# A minibinder against maleate isomerase, change by change

The starting design was a 75-residue minibinder that sat with its second helix laid across the target, a maleate isomerase from Alphaproteobacteria. All structures and binding effects described here were computed, and none was measured in a laboratory.

Target sequence: MTRLGLLIPSSNVVMEPLAARQPDVQVHVNRLPVLDVPLDPASQAQFALDGQVAAAKLLCDANVDKIVWGGTSASWLEFVHDTVFAKRVTAETGVPTTTTVLQINEELSQRRIKRIGMVTPYTADVARQINRNYDAEGFEVSAWRNYGGSMSHDFAAIPKSVIKTMICEVAKSDVEAIIVMCTNVAAADLSDELSQTLGRPVIDSALSSFRK

Starting binder: MTELEKRQVKLVKKFFDELISFELKDNIVNIEVEFKGETIKMTIKLKDGISDEEKYDLFLLIFNQYVIPAYGGIY

Predicted structure:
């Protein structure tokens, strides 16, 4: 039985219930704190790197074999964030650490997948940044659909029928795999069914976090 | 601007609507931005005695895991 330590953004509501249903993995979860910063012109927030390693070290109390960061924003910001995070946490805890995005990208490379479809809950601008980042890594994002949400709290509420429609629209293109890029989208139940129906992998971000 | 500062500015612009001001001094980054119709000021504290590459890595960790979520950002 693999013991998995999962770090998630505090707004994620999809991964914990899903983790409880994984038969081959015992998942221990810690949530990274979010500062309560008002959108008030008079206030000035101060940020420092506090608590990230501490949250990972609390997972080590459960004797986890592996730590995974469950956020996917590196896909539209910079992939290097996740390599930096993984290196830092591994060094500080002694526990092998990776991220959801790194695991997705490793699976794509190991399977020699190049042409991909991308399904996201995000705005068009964010979706295009993801596409550019994947193109720069040697993939080809040849079809995509974005829901157009801007608030992470809303992503878990996107109906499965809408997610399914987006996946099926992307599947009209000659893509080798379809990625649902966001761990706060409730698409896990769809991935096995649609992979069989469409004849190619549908890779759900939340499920990808629980592999290995 | 230094190469470090150019990278930091590029990162900030990926999330916020407008960059009003940016200053890196004594390992403290002071940033003023427009976001969703509001002017926001923030300070990001980096570590002393590390290379510019390490300072960027630290900035990226703080920006992605603390700044973006603090303003309701997607991750």
């Amino acid at each position: 039985m693999t013991r998995l330590g999962l770090l998630i953004p505090s707004s994620n509501v999809v991964m914990e219930p899903l983790a409880a249903r994984q038969p081959d993995v015992q998942v221990h979860v810690n949530r990274l704190p979010v500062l309560d910063v008002p959108l008030d012109p008079a206030s000035q927030a101060q940020f420092a790197l506090d608590g990230q390693v501490a949250a990972a070290k609390l997972l080590c109390d459960a004797n986890v074999d592996k730590i995974v960061w469950g956020g996917t924003s590196a896909s539209w910001l910079e992939f290097v964030h996740d390599t930096v995070f993984a290196k830092r946490v591994t060094a500080e805890t002694g526990v092998p650490t990776t991220t959801t995005v790194l695991q997705i990208n490793e699976e794509l490379s190991q399977r020699r997948i190049k042409r991909i479809g991308m399904v996201t809950p995000y705005t068009a601008d964010v979706a295009r940044q993801i596409n550019r980042n994947y193109d720069a890594e040697g993939f080809e994002v040849s079809a995509w659909r974005n829901y157009g949400g801007s608030m992470s709290h809303d992503f878990a509420a996107i109906p499965k029928s809408v997610i399914k429609t987006m996946i099926c629209e992307v599947a009209k293109s000659d893509v080798e795999a379809i990625i649902v890029m966001c761990t706060n989208v409730a698409a896990a139940d769809l991935s096995d069914e649609l992979s069989q129906t469409l004849g190619r992998p549908v890779i759900d971000s939340a499920l990808s976090s629980f592999r290995k | 601007m230094t190469e470090l500062e150019k990278r930091q500015v590029k990162l900030v612009k990926k999330f916020f609507d407008e960059l009003i001001s940016f200053e890196l001094k004594d390992n403290i980054v002071n940033i003023e931005v427009e976001f969703k119709g509001e002017t926001i000021k923030m300070t990001i504290k980096l570590k002393d005695g590390i290379s510019d590459e390490e300072k960027y890595d630290l900035f990226l960790l703080i920006f992605n895991q603390y700044v973006i979520p603090a303003y309701g950002g997607i991750y």

Along that helix, binder Leu60 and Leu61 rested on a patch formed by target Leu49, Val80, His81, Val84 and Phe85. The binder's first helix met target Trp76 and Leu77, its third strand made backbone hydrogen bonds with target Ala45 and Phe47, and its tail reached target Pro9 and Tyr122.

## The first helix, strands and loops

The first mutant combined R7E and M42L. Binder Arg7, on the first helix, had only grazed target Glu78, while Met42, on the third strand, had rested against target Phe47. The pair ranked far lower than the start, and the binder could not be placed with confidence. Either the charge reversal or the branched side chain could have been responsible.

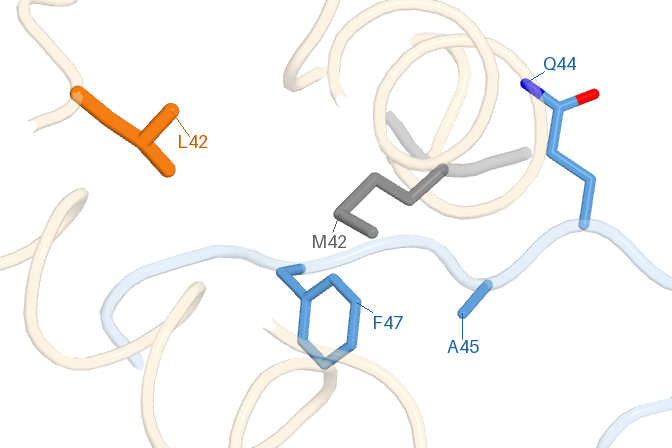
M42L laid onto the earlier pose near target Gln44, Ala45 and Phe47, with the old side chain gray, the new one orange and target residues blue. Dashes in these pictures mark polar contacts in a single prediction; some don't hold up in repeat predictions, and the text doesn't count them.

N30D changed a second-strand asparagine that lightly brushed target Gln44. This mutant was a much poorer predicted binder and had no reliable pose. So faint an original contact does not explain so large an effect.

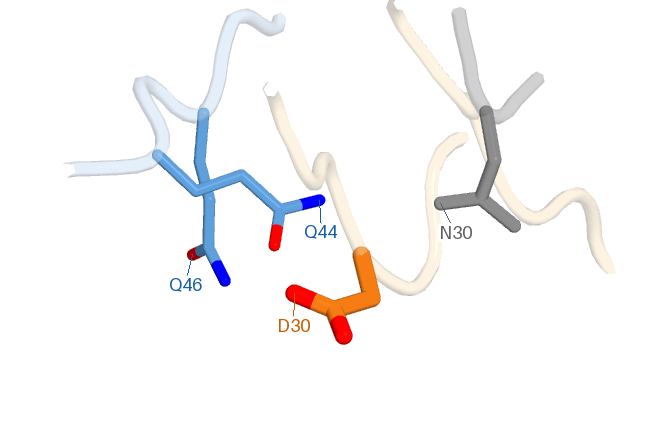
N30D laid onto the earlier pose, beside target Gln44 and Gln46.

K47E reversed the charge of a loop lysine that had no lasting contact with the target. The modelled interaction got stronger, and this became the working design. Binder Glu47 just reached target Arg88, while binder Thr43 lost its hydrogen bond to target Gln44. Attraction to the arginine is a plausible reason, since opposite charges need not pack closely to interact.

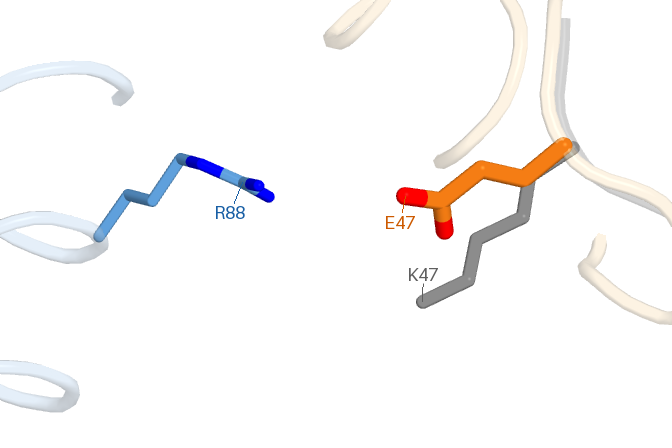
K47E with target Arg88.

## Along the second helix

K36R and N64Q came together. Binder Lys36, in a loop, had skimmed target Ser150 and Met151. On the helix, Asn64 had hydrogen-bonded to target Ser73 and His81 and lain against Leu77. The calculation strongly disfavored the pair and gave no dependable pose. Glutamine's extra carbon may have put its amide out of position, but the arginine's effect could not be separated.

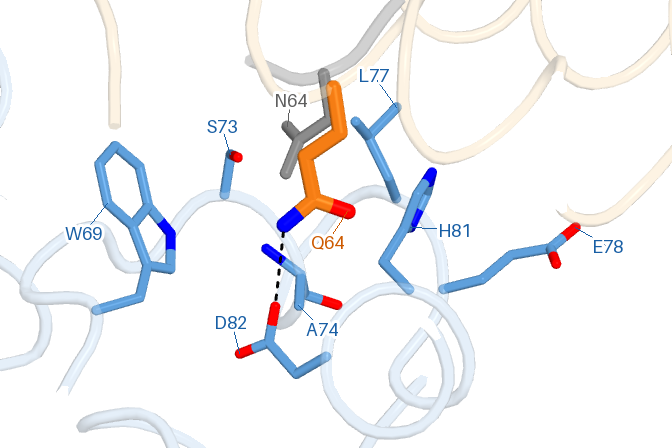
N64Q among target residues including Ser73, Leu77 and His81.

V67Y put a large aromatic ring in place of a valine that touched target Phe47. It ranked lower than the working design. Binder Tyr67 packed against and hydrogen-bonded to target Trp76, but neighboring binder Ile68 lost target Leu77. Making room for the ring may have cost more than the new contacts returned.

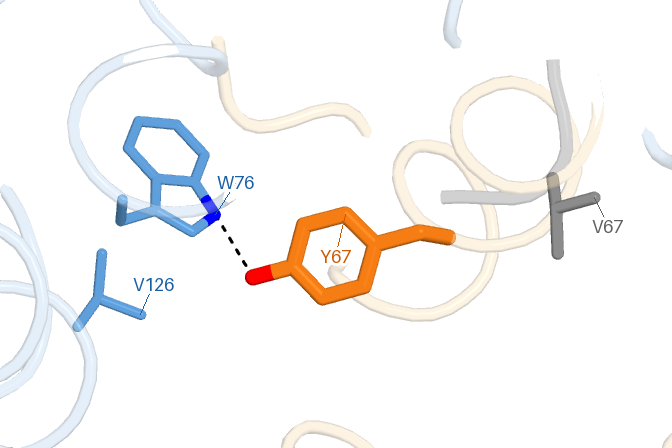
V67Y near target Trp76 and Val126, with the old binder laid onto the new pose.

Y71F removed the hydroxyl from a tyrosine lying against target Leu39 and Phe47. The change was predicted to be harmful. The ring kept target Leu39 but traded Phe47 for Val37, and contacts appeared elsewhere, including the restored bond from binder Thr43 to target Gln44. These contacts offer no clear reason for the decline.

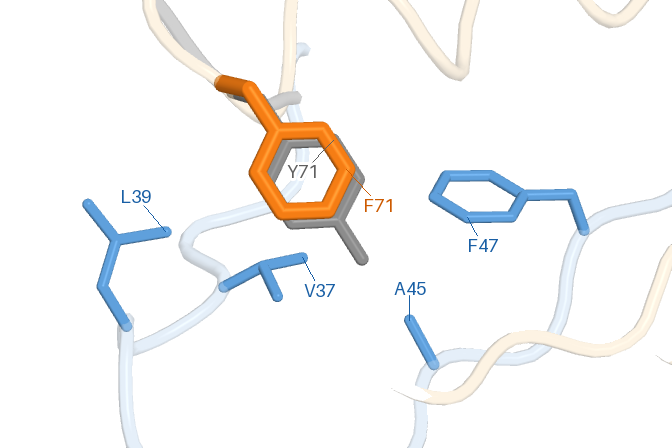
Y71F with target Val37, Leu39, Ala45 and Phe47.

L61V shortened the leucine seated among target Leu49, Val84 and Phe85. The modelled interaction became far weaker, with no trustworthy placement of the binder. Valine probably could not reach far enough to fill this hydrophobic patch, and it also suits a helix less well than leucine.

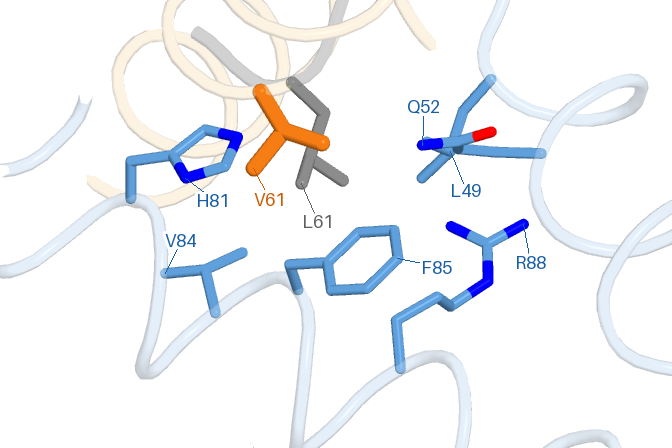
L61V among target residues including Leu49, Val84 and Phe85.

N64L replaced the asparagine bonded to target Ser73 and His81 with a nonpolar residue of similar size. The mutant was a better predicted binder, so the working design now carried K47E and N64L. Binder Leu64 gave up the hydrogen bonds but still lay against target Leu77 and His81, which suggests that nonpolar packing mattered more here. The pose also shifted: binder Lys14 gained target Glu78, and binder Ile62 gained target Gln46, while the tail lost some contacts.

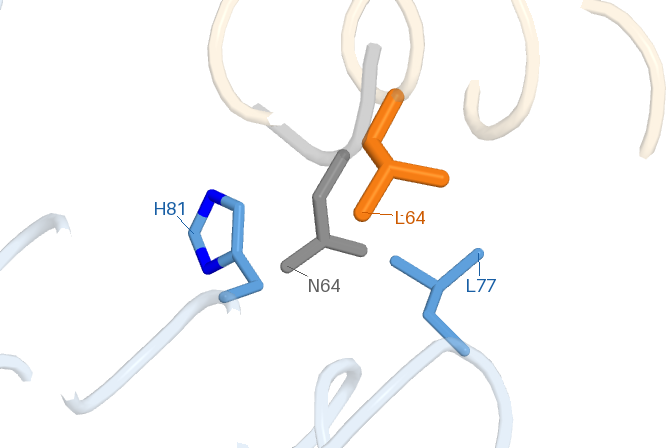
N64L with target Leu77 and His81, the old binder laid onto the new pose.

The next mutant paired D57H with Y66F. In the shifted pose, binder Asp57 had touched target Val84, and binder Tyr66 had touched target Leu39 and Ala45. The pair ranked far lower. His57 kept target Val84, Phe66 moved to target Val37, and the binder shifted again. Binder Lys36 gained a salt bridge to target Asp125, but binder Leu61 lost target Phe85. That looser central packing may explain the result, though it cannot be assigned to either change.

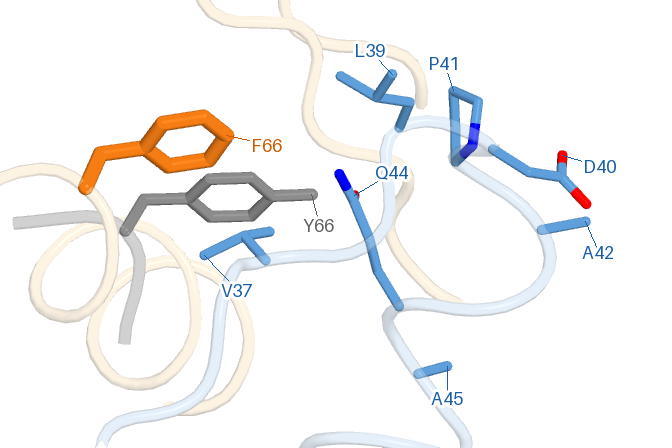
Y66F beside target residues including Val37, Leu39 and Ala45.

V67I added a carbon to the valine, which by then sat against target Trp76 and Leu77. The calculation disfavored it. The pose moved, leaving Ile67 only grazing target Pro41. Salt bridges formed to target Lys87, but binder Lys14 and Phe15 lost their contacts with target Leu77. As with tyrosine, the extra bulk seems to have disturbed packing around that leucine.

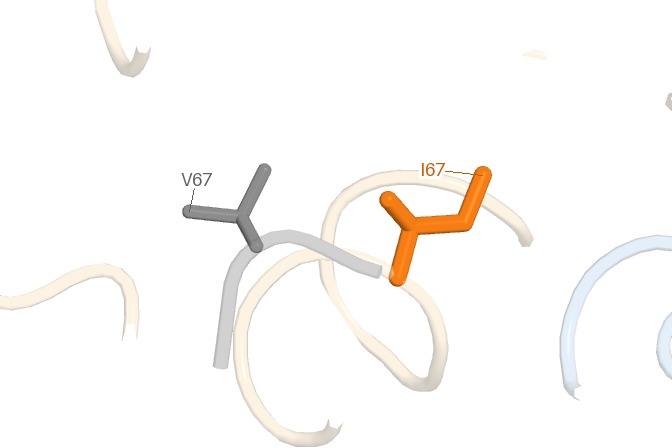
V67I with the old binder laid onto the new pose and no target residue close enough to draw.

## The tail and the flanks

Y75V changed the binder's terminal tyrosine, which had touched target Pro9, Val34 and Trp69 and hydrogen-bonded to the backbone of Leu35. It was predicted to be harmless but brought no gain, and was not kept. Val75 retained target Pro9 and the backbone-to-backbone hydrogen bonds with target Thr72 and Ser73. Those bonds need no particular side chain, which may be why the ring was dispensable.

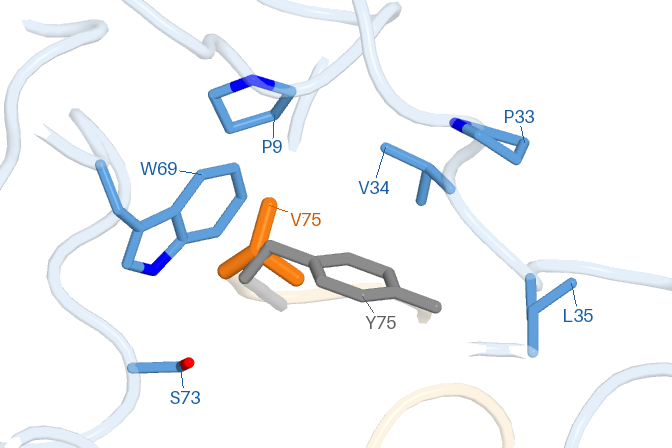
Y75V among target residues including Pro9, Val34, Trp69 and Ser73.

L11V and Y71A trimmed two side chains at once. Binder Leu11 had leaned on target Glu78, and binder Tyr71 on target Trp76. The result was a much poorer predicted binder. Val11 scarcely reached Glu78, Ala71 still touched Trp76, and binder Leu60 lost target His81. Less buried surface is a likely cause, although each change's share is unknown.

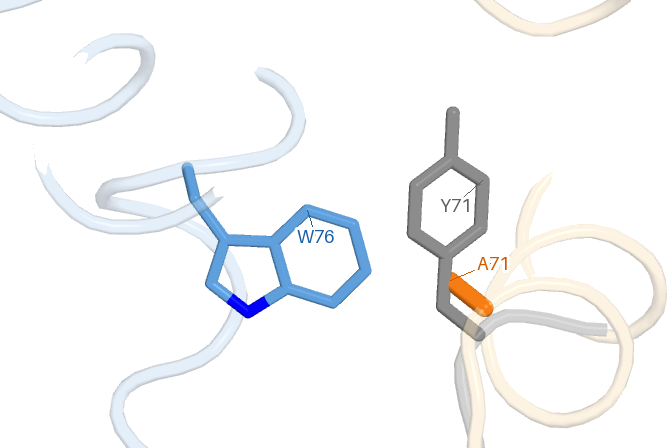
Y71A with target Trp76.

T43R put a long, charged side chain on the third strand, where the threonine no longer had a consistent target contact. The ranking stayed about the same, and the working design kept threonine. Arg43 lay against target Pro41, a peripheral contact that apparently added little.

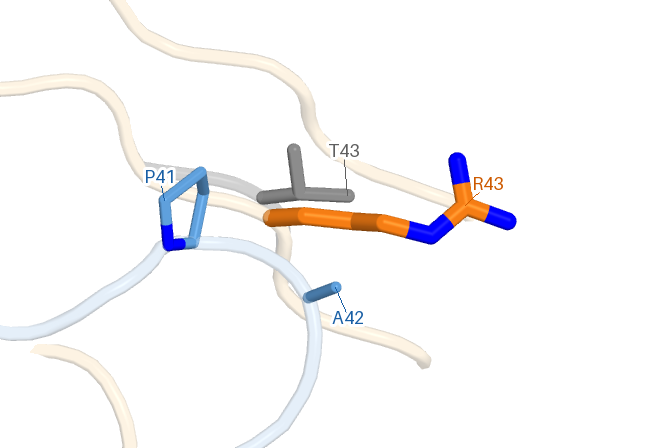
T43R beside target Pro41 and Ala42.

## The edges of the second helix

I62L was made together with P69Q. Binder Ile62 had rested on target Ala45 and Gln46, and binder Pro69 on target Leu35, Asp36, Val37 and Leu39. The calculation favored the pair, and both entered the working design. Leu62 kept the isoleucine's partners and added target Leu49, whereas Gln69 only brushed target Val34 and Val37. Fuller packing at position 62 could have helped, as could removing a proline from a helix, but neither change was tried alone.

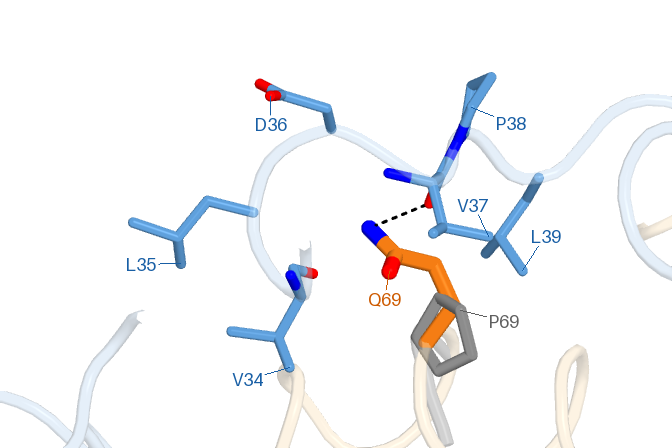
P69Q beside the target stretch from Val34 to Leu39.

L58Q put a polar side chain in place of a leucine that lightly touched target Leu49 and Arg88. The modelled interaction was essentially unchanged, and the change was not carried forward. Gln58 made no persistent target contact, suggesting that this position contributed little to the interface.

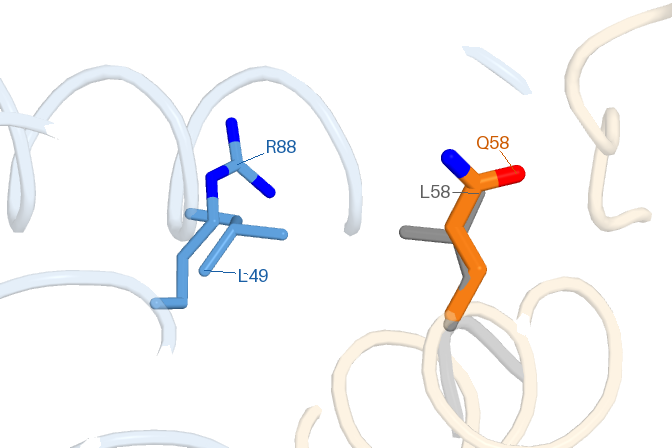
L58Q with target Leu49 and Arg88.

## The interface as a whole

The best design carried K47E, I62L, N64L and P69Q. It ranked far higher than the start, and its interface was predicted with confidence.

Final binder: MTELEKRQVKLVKKFFDELISFELKDNIVNIEVEFKGETIKMTIKLEDGISDEEKYDLFLLLFLQYVIQAYGGIY

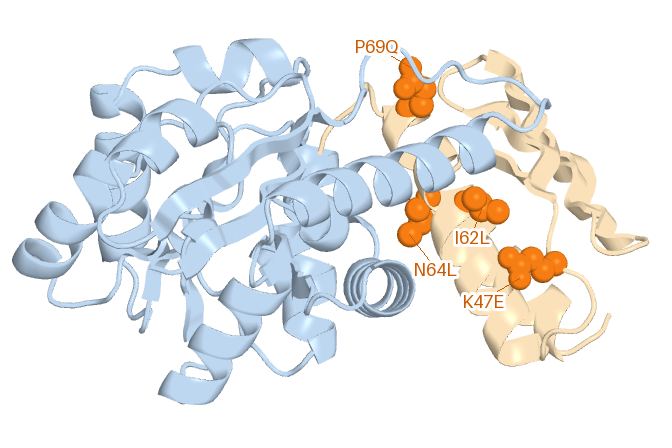
The final complex, with the target pale blue, the binder pale orange and side chains that differ from the start as orange spheres.

The predictions favored a largely nonpolar helix face. Leucines at binder positions 60, 61, 62 and 64 covered target Leu49, Leu77, Val80, His81, Val84 and Phe85. The clearest evidence came from position 61, where leucine ranked far above valine, and position 64, where it ranked above asparagine. Around target Trp76 and Leu77 sat binder Phe15, Val67, Ile68, Tyr71 and Ile74, with a small side chain preferred at 67 and tyrosine at 71.

Polar contacts bordered this core. Binder Lys14 formed a salt bridge with target Glu78, and binder Gln65 hydrogen-bonded to target Gln52, though neither was varied. The tail held target Thr72 and Ser73 through its backbone, and glutamate was favored over lysine at binder position 47. Binder positions 43, 58 and 75 tolerated the replacements tried.

The calculations argued against shortening binder Leu61, enlarging Val67, removing the hydroxyl of Tyr71 or putting aspartate at position 30. They also cautioned against judging a change by its new hydrogen bonds or salt bridges: mutants that gained them while losing packing on target Leu77 or Phe85 ranked lower.